Our target was a MazG-like family protein from Clostridium. The site was a mostly helical surface, with hydrophobic side chains running between charged ones and short loops alongside.

Target sequence: MENNQDLKIMVDDIEMLLDGILLSGVSVTLGGTLREVNRLAVSCDKFGLKEGASMLFKLEEALKMKRHSLNFDLDEVVKILAVLGSYVSLIKDKMKKL

The starting design, a minibinder of 71 residues: PKTLIELVEELAQTEEGRRAIRLVLEDFPDLDEEEEARIRAILAGKPIDPERQREHKRRYGEALLNGRAPQ

In silico complex, binder last:
């Protein structure tokens, strides 16, 4: 099931992204991280996971605000990461059954 | 090893977890009909745990500011 393996790779990449942001904190989540968030959001959308892609695009936008510091909303980023972490956990558990 | 239902019951205790459950239901509409109904029943019946909600939010915020993993 090639689509199942590709989906698994993408979900693992999203998990790694989220873990990296949490380990490094907001002070180091800059250009490379933003490009990876966008890549995974686009990939998620291509898999038809519209809600997951929407959350990743929201994460990208929230992190972009950090560059300006005037509009950065840490609480929003916290909420988005928590939702995405739970989303990934649920998908990984669902995929164990495939 | 947790079942999907056990994971859903755990996650439903926070608003972010409940939102994640709803996103999965929208993105994976081909879930088993009985299993989906059980998940929706849990969302309808399970109250948010205010202490868990506050702790979850505080730990994520702390991790993002200090670069430490949430616990």
């Amino acid at each position: 099931m090639e689509n199942n393996q590709d989906l698994k790779i993408m979900v693992d990449d999203i998990e790694m992204l989220l873990d990296g942001i949490l380990l490094s904190g907001v002070s180091v989540t800059l250009g490379g991280t933003l490009r990876e968030v966008n890549r995974l959001a686009v990939s998620c959308d291509k898999f038809g996971l519209k809600e997951g892609a929407s959350m990743l695009f929201k994460l990208e936008e929230a992190l972009k605000m950090k560059r300006h510091s005037l509009n950065f909303d840490l609480d929003e980023v916290v909420k988005i990461l928590a939702v995405l972490g739970s989303y990934v956990s649920l998908i990984k558990d669902k995929m164990k059954k495939l | 090893p947790k079942t999907l239902i056990e994971l859903v019951e755990e996650l439903a205790q926070t608003e972010e977890g409940r939102r994640a459950i709803r996103l999965v239901l929208e993105d994976f509409p081909d879930l088993d009909e009985e299993e989906e109904a059980r998940i929706r029943a849990i969302l309808a019946g399970k109250p948010i745990d205010p202490e868990r909600q506050r702790e979850h939010k505080r730990r994520y915020g702390e991790a993002l500011l200090n670069g430490r993993a949430p616990q």

All structures and binding changes here were computed, and none was measured at the bench.

In the starting model, the binder's first two helices lay against target residues including V83, Y87 and L90, with the second extending to L49 through G52. Its fourth helix covered a patch around target L22, V78 and L81. Each mutant was built on the working design, the best one up to that point, and compared with it.

## Mutant 1: L4→M and K57→I

We began at opposite ends of the binder. L4, in helix 1, rested against target D93 and made a backbone hydrogen bond to it. K57, in helix 4, formed a salt bridge with target D75 but also sat near the positive K79.

Predicted affinity rose, and this became the working design. M4 kept the backbone bond and leaned on target K94, while I57 met V78 and K79. Trading mixed electrostatics for a hydrophobic contact may have helped, though either mutation could have been responsible.

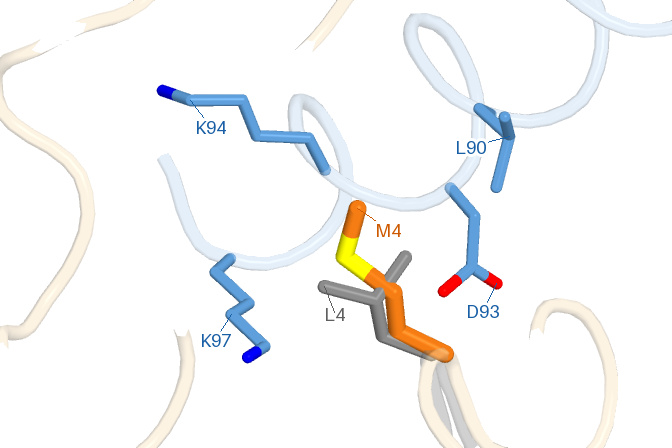
L4→M beside target L90, D93, K94 and K97, with the old side chain gray, the new one orange and the target's residues blue. Only one of the repeated predictions is pictured each time, with dashes for its possible hydrogen bonds; some don't hold up in repeat predictions, and the text doesn't count them.

## Mutant 2: D27→E and L64→P

Binder D27, in helix 2, hydrogen-bonded to target Y87 and the backbone of K50, E51 and G52. L64, in helix 4, nestled among target residues including L22, L74 and L81, and bonded backbone to backbone with V26.

The mutant was predicted to bind far worse and could not be placed reliably on the target. Glutamate lengthens the side chain, while proline disrupts helices and lacks a backbone NH, so both hydrogen-bonding sites may have suffered.

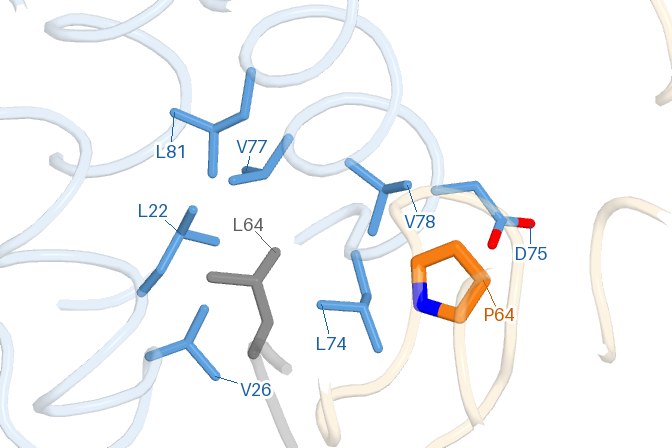
L64→P laid onto the earlier design's pose, among target L22, V26, L74, V78 and L81.

## Mutant 3: L7→W, E26→D and F28→P

Here L7, in the binder's first helix, touched target S89 and L90, and E26, in its second, touched E51. F28, in the following loop, lay against target L49, I91 and K94.

Predicted affinity fell steeply. With no trustworthy complex to inspect, the explanation was tentative: tryptophan might have crowded the interface, or proline might have reshaped the loop.

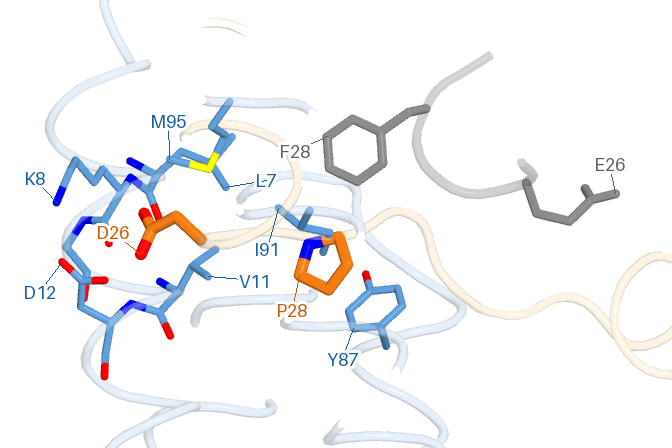
F28→P and E26→D overlaid on the earlier pose, with target residues including L7, V11, Y87 and I91.

## Mutant 4: A37→Q and H56→V

A37, in binder helix 3, had no lasting contact with the target. H56, in helix 4, sat against target A82.

The predicted effect was positive, and both mutations joined the working design. Q37 remained uninvolved in the interface, and V56 only grazed A82. These contacts did not explain the gain.

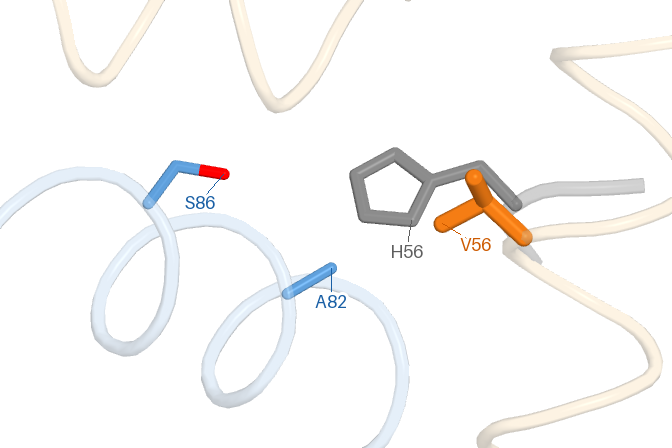
H56→V next to target A82 and S86.

## Mutant 5: L7→M and D27→A

This pair changed the binder's leucine beside target S89 and L90, together with the aspartate bonded to Y87 and the backbone of K50 through G52.

There was a large fall in predicted affinity. M7 preserved the leucine's contacts and added target D93, but A27 merely brushed L49 and Y87. Losing the aspartate's hydrogen bonds was the likelier cause, since a methyl group cannot replace them.

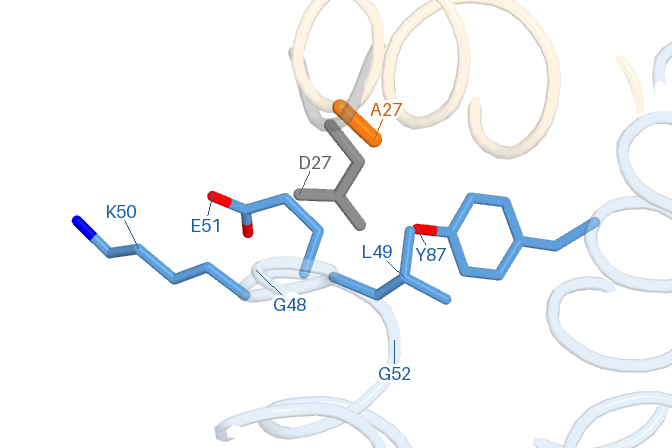
D27→A with target G48 through G52 and Y87.

## Mutant 6: L64→F and R68→P

Back in helix 4, binder L64 occupied the hydrophobic patch around target L22, V78 and L81, with its backbone bonded to V26. R68, in the loop beyond, had no regular partner.

This mutant was predicted to bind worse. F64 kept target L74 and V77 and met I21 and F72, but lost L22, V78, L81 and the V26 bond. P68 touched target S24 and made a backbone hydrogen bond to S27. The ring may have fitted poorly where leucine had been, or proline may have redirected the tail.

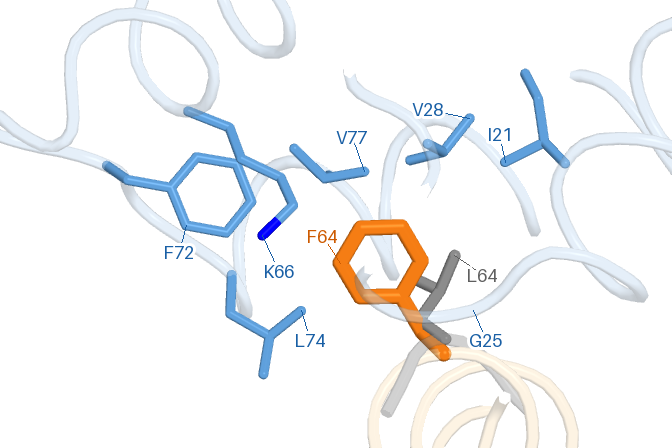
L64→F among target residues including I21, F72, L74 and V77.

## Mutant 7: E16→L, I21→L and A63→Y

In binder helix 2, E16 contacted target K79, A82 and V83, and I21 contacted L90. In helix 4, A63 touched target L22.

The predicted effect was strongly negative. Yet each new residue kept the same partners, so the contacts offered no clear reason. Removing a negative charge near K79 was one possibility, and the bulk of tyrosine another.

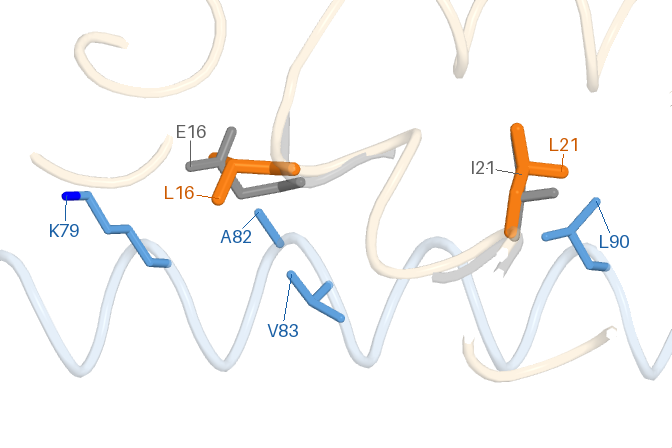
E16→L and I21→L facing target K79, A82, V83 and L90.

## Mutant 8: T3→R and N66→L

Next came the margins of the interface. T3, in the binder's opening loop, lightly touched target D93, while N66, in helix 4, made no consistent contact.

Predicted affinity was essentially unchanged, and the working design stayed as it was. R3 lay against D93 but also approached target K96, so attraction and repulsion may have cancelled. L66 found no steady partner.

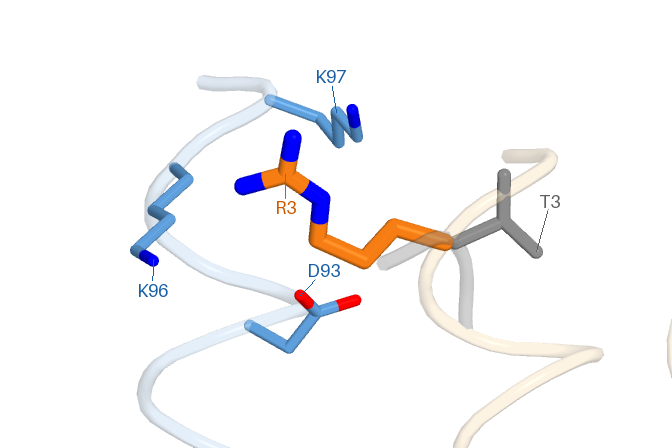
T3→R near target D93, K96 and K97.

## Mutant 9: V8→L and V56→Y

Two binder valines became larger residues. V8, in helix 1, had only skimmed target L90, as V56, in helix 4, had skimmed A82.

Predicted affinity fell sharply. L8 did settle against L90, and Y56 hydrogen-bonded to target S86 and the backbone of A82. However, binder L7 lost target S89, and binder A63 lost L22. The added bulk may have shifted the helices at a cost that the new bonds could not repay.

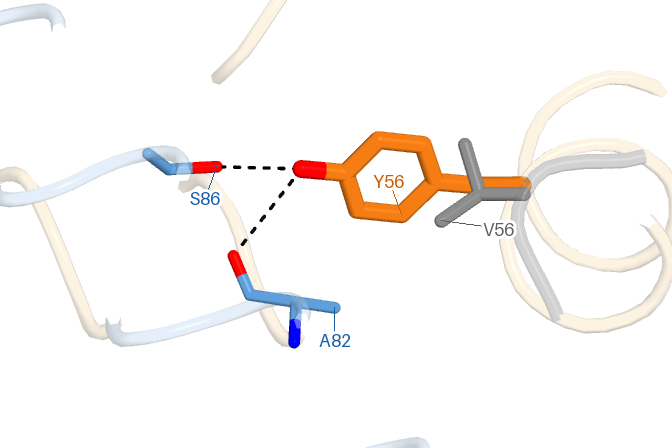
V56→Y alongside target A82 and S86.

## Mutant 10: R19→Y and D27→L

Both mutations lay in binder helix 2. R19 touched target V83, close to the like charge of K58, and D27 made its hydrogen bonds to Y87 and the backbone around E51.

The pair was predicted to bind much worse, and no dependable binding arrangement emerged. Leucine resembles aspartate in shape, but its side chain accepts no hydrogen bonds. That plausibly mattered, although the tyrosine's share was unknown.

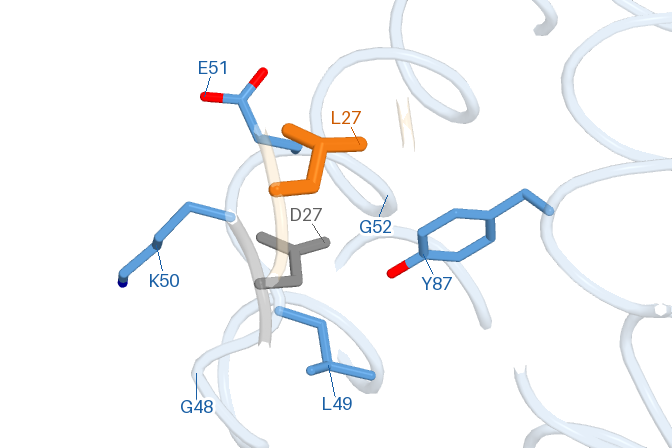
D27→L superimposed on the earlier pose, beside target G48 through G52 and Y87.

## Mutant 11: L7→E and D27→E

Now glutamate replaced both binder L7, which adjoined target S89 and L90, and D27, which bonded to K50, E51, G52 and Y87.

The predicted effect was negative. E27 retained the bonds to K50, E51 and Y87 but lost the one to G52, suggesting that it was too long for the site. E7 hydrogen-bonded to S89 while bringing a negative charge close to target D93, which may also have hurt.

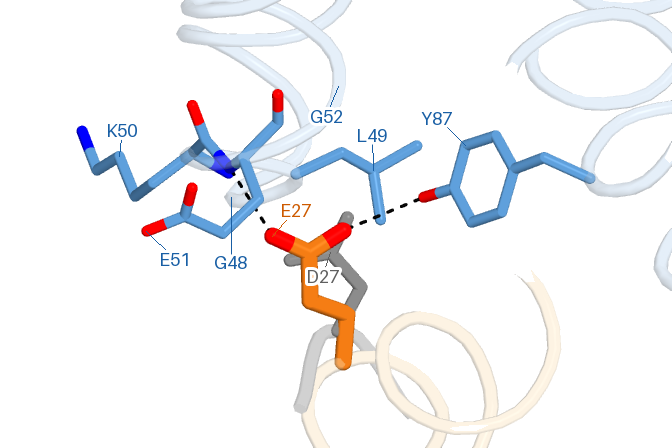
D27→E at target G48 through G52 and Y87.

## Mutant 12: L11→N and I21→V

Binder L11, in helix 1, lay across target S86 and L90. I21, in helix 2, also reached L90.

Predicted affinity held about level, and neither mutation was kept. N11 hydrogen-bonded to S86, V21 scarcely reached L90, and binder L7 lost its contacts with S89 and L90. Perhaps the new bond compensated, or perhaps this packing contributed little.

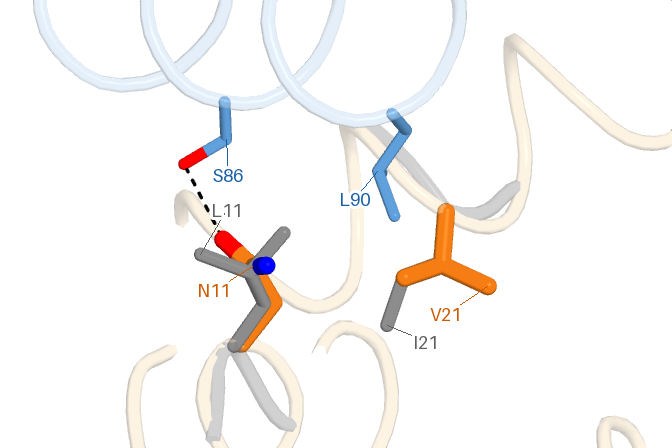
L11→N and I21→V opposite target S86 and L90.

## Mutant 13: D27→P and N66→Y

This mutant combined binder D27, with its bonds to the target backbone and Y87, and N66, which had no stable contact from helix 4.

Predicted affinity fell a long way, leaving the binder's placement uncertain. Proline removed the carboxylate and could have distorted helix 2, making it the more plausible cause.

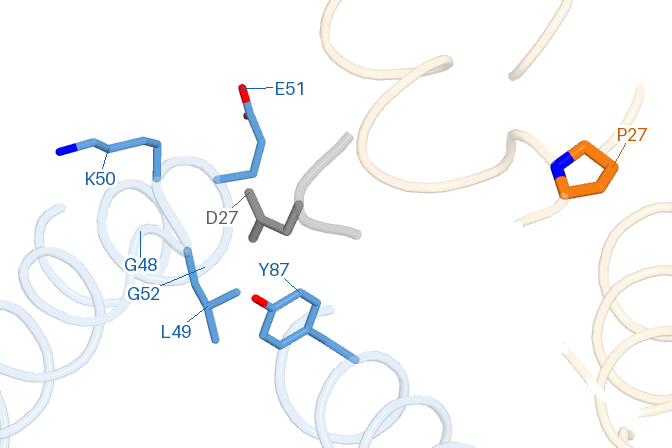
D27→P mapped onto the earlier pose, with target G48 through G52 and Y87.

## Mutant 14: R19→I and L65→Y

R19, in binder helix 2, sat on target V83 near the positive K58. L65, in helix 4, touched target L74.

The result was predicted to bind worse. I19 kept V83 and removed the like-charge pairing, but Y65 made no lasting contact. The loss of packing against L74 may have outweighed any electrostatic relief, or arginine's long reach may itself have been useful.

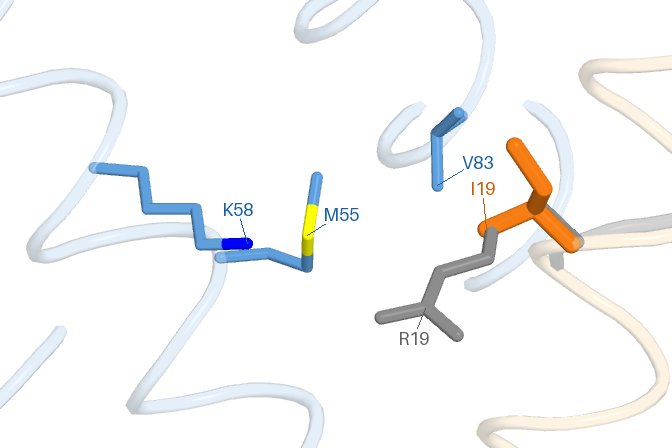
R19→I near target M55, K58 and V83.

## Mutant 15: L7→W and V8→P

These were neighbours in binder helix 1, where L7 met target S89 and L90, and V8 just reached L90.

The predicted effect was large and negative. W7 retained only L90, and P8 had no steady contact. Proline probably disturbed the helix, though tryptophan, also present in mutant 3, could have contributed.

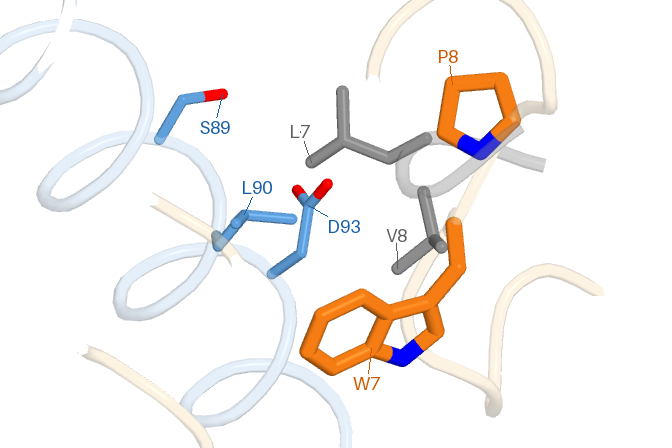
L7→W and V8→P beside target S89, L90 and D93.

## Mutant 16: L7→K, F28→I and G61→E

Binder L7 again started against target S89 and L90. The loop residue F28 contacted target L49, I91 and K94, and G61, in helix 4, hardly touched V78.

Predicted affinity rose, and all three mutations entered the working design. K7 hydrogen-bonded to S89 and formed a salt bridge with target D93. I28 kept I91 and K94, E61 rested on V78, and binder V24 gained target I91. Lysine's charge offered a plausible explanation, given that glutamate here had faced a like charge, but no mutation was tested alone.

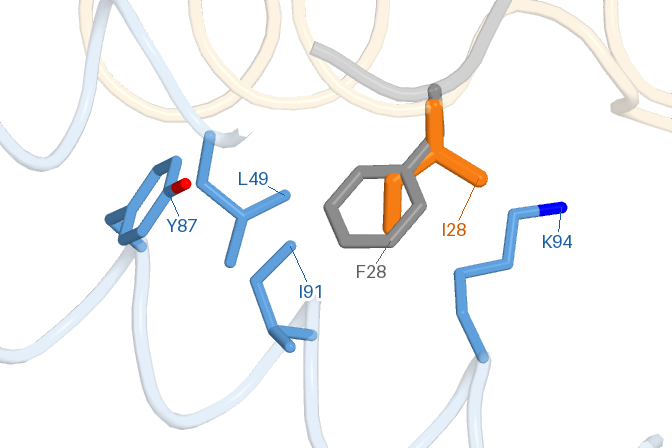
F28→I among target L49, Y87, I91 and K94.

## The design and its lessons

Mutant 16 was the best overall and was predicted to bind far better than the start. It carried L4→M, L7→K, F28→I, A37→Q, H56→V, K57→I and G61→E.

Final sequence: PKTMIEKVEELAQTEEGRRAIRLVLEDIPDLDEEEEQRIRAILAGKPIDPERQREVIRRYEEALLNGRAPQ

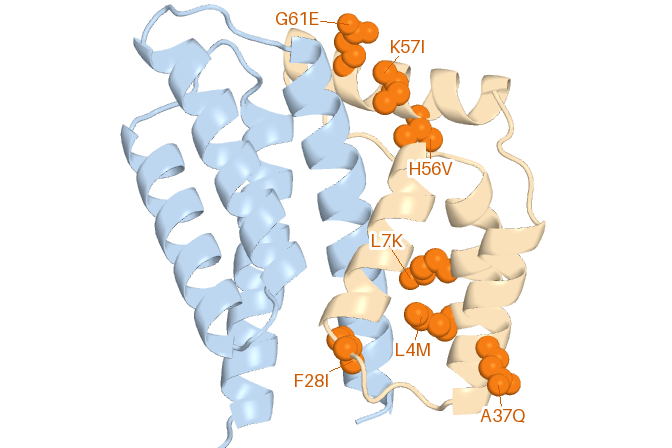
The whole final complex, with the target pale blue, the binder pale orange and side chains that differ from the start shown as orange spheres.

So what did this target want? The predictions most consistently favored aspartate at binder position 27, hydrogen-bonded to target Y87 and the backbone of K50 through G52. Every mutant that replaced it lost predicted affinity, even with glutamate, although each carried another mutation. Nearby, binder A20, L23 and V24 supplied hydrophobic contacts around Y87, but were never varied.

On helix 4, the predictions favored keeping leucines at 64 and 65, against the patch that included target L22, L74 and V78, along with the backbone bond to V26. Binder I57 and the untested Y60 extended that packing. At the charged edge, the best model paired binder K7 with target D93 and binder E35 with K94 and K97, while isoleucine sufficed at position 28.

The modelled losses argued against prolines in the contacting helices, an acid facing target D93, and extra bulk at binder positions such as 56 and 64. Above all, the predictions favored preserving the existing fit, since new contacts alone did not guarantee a gain.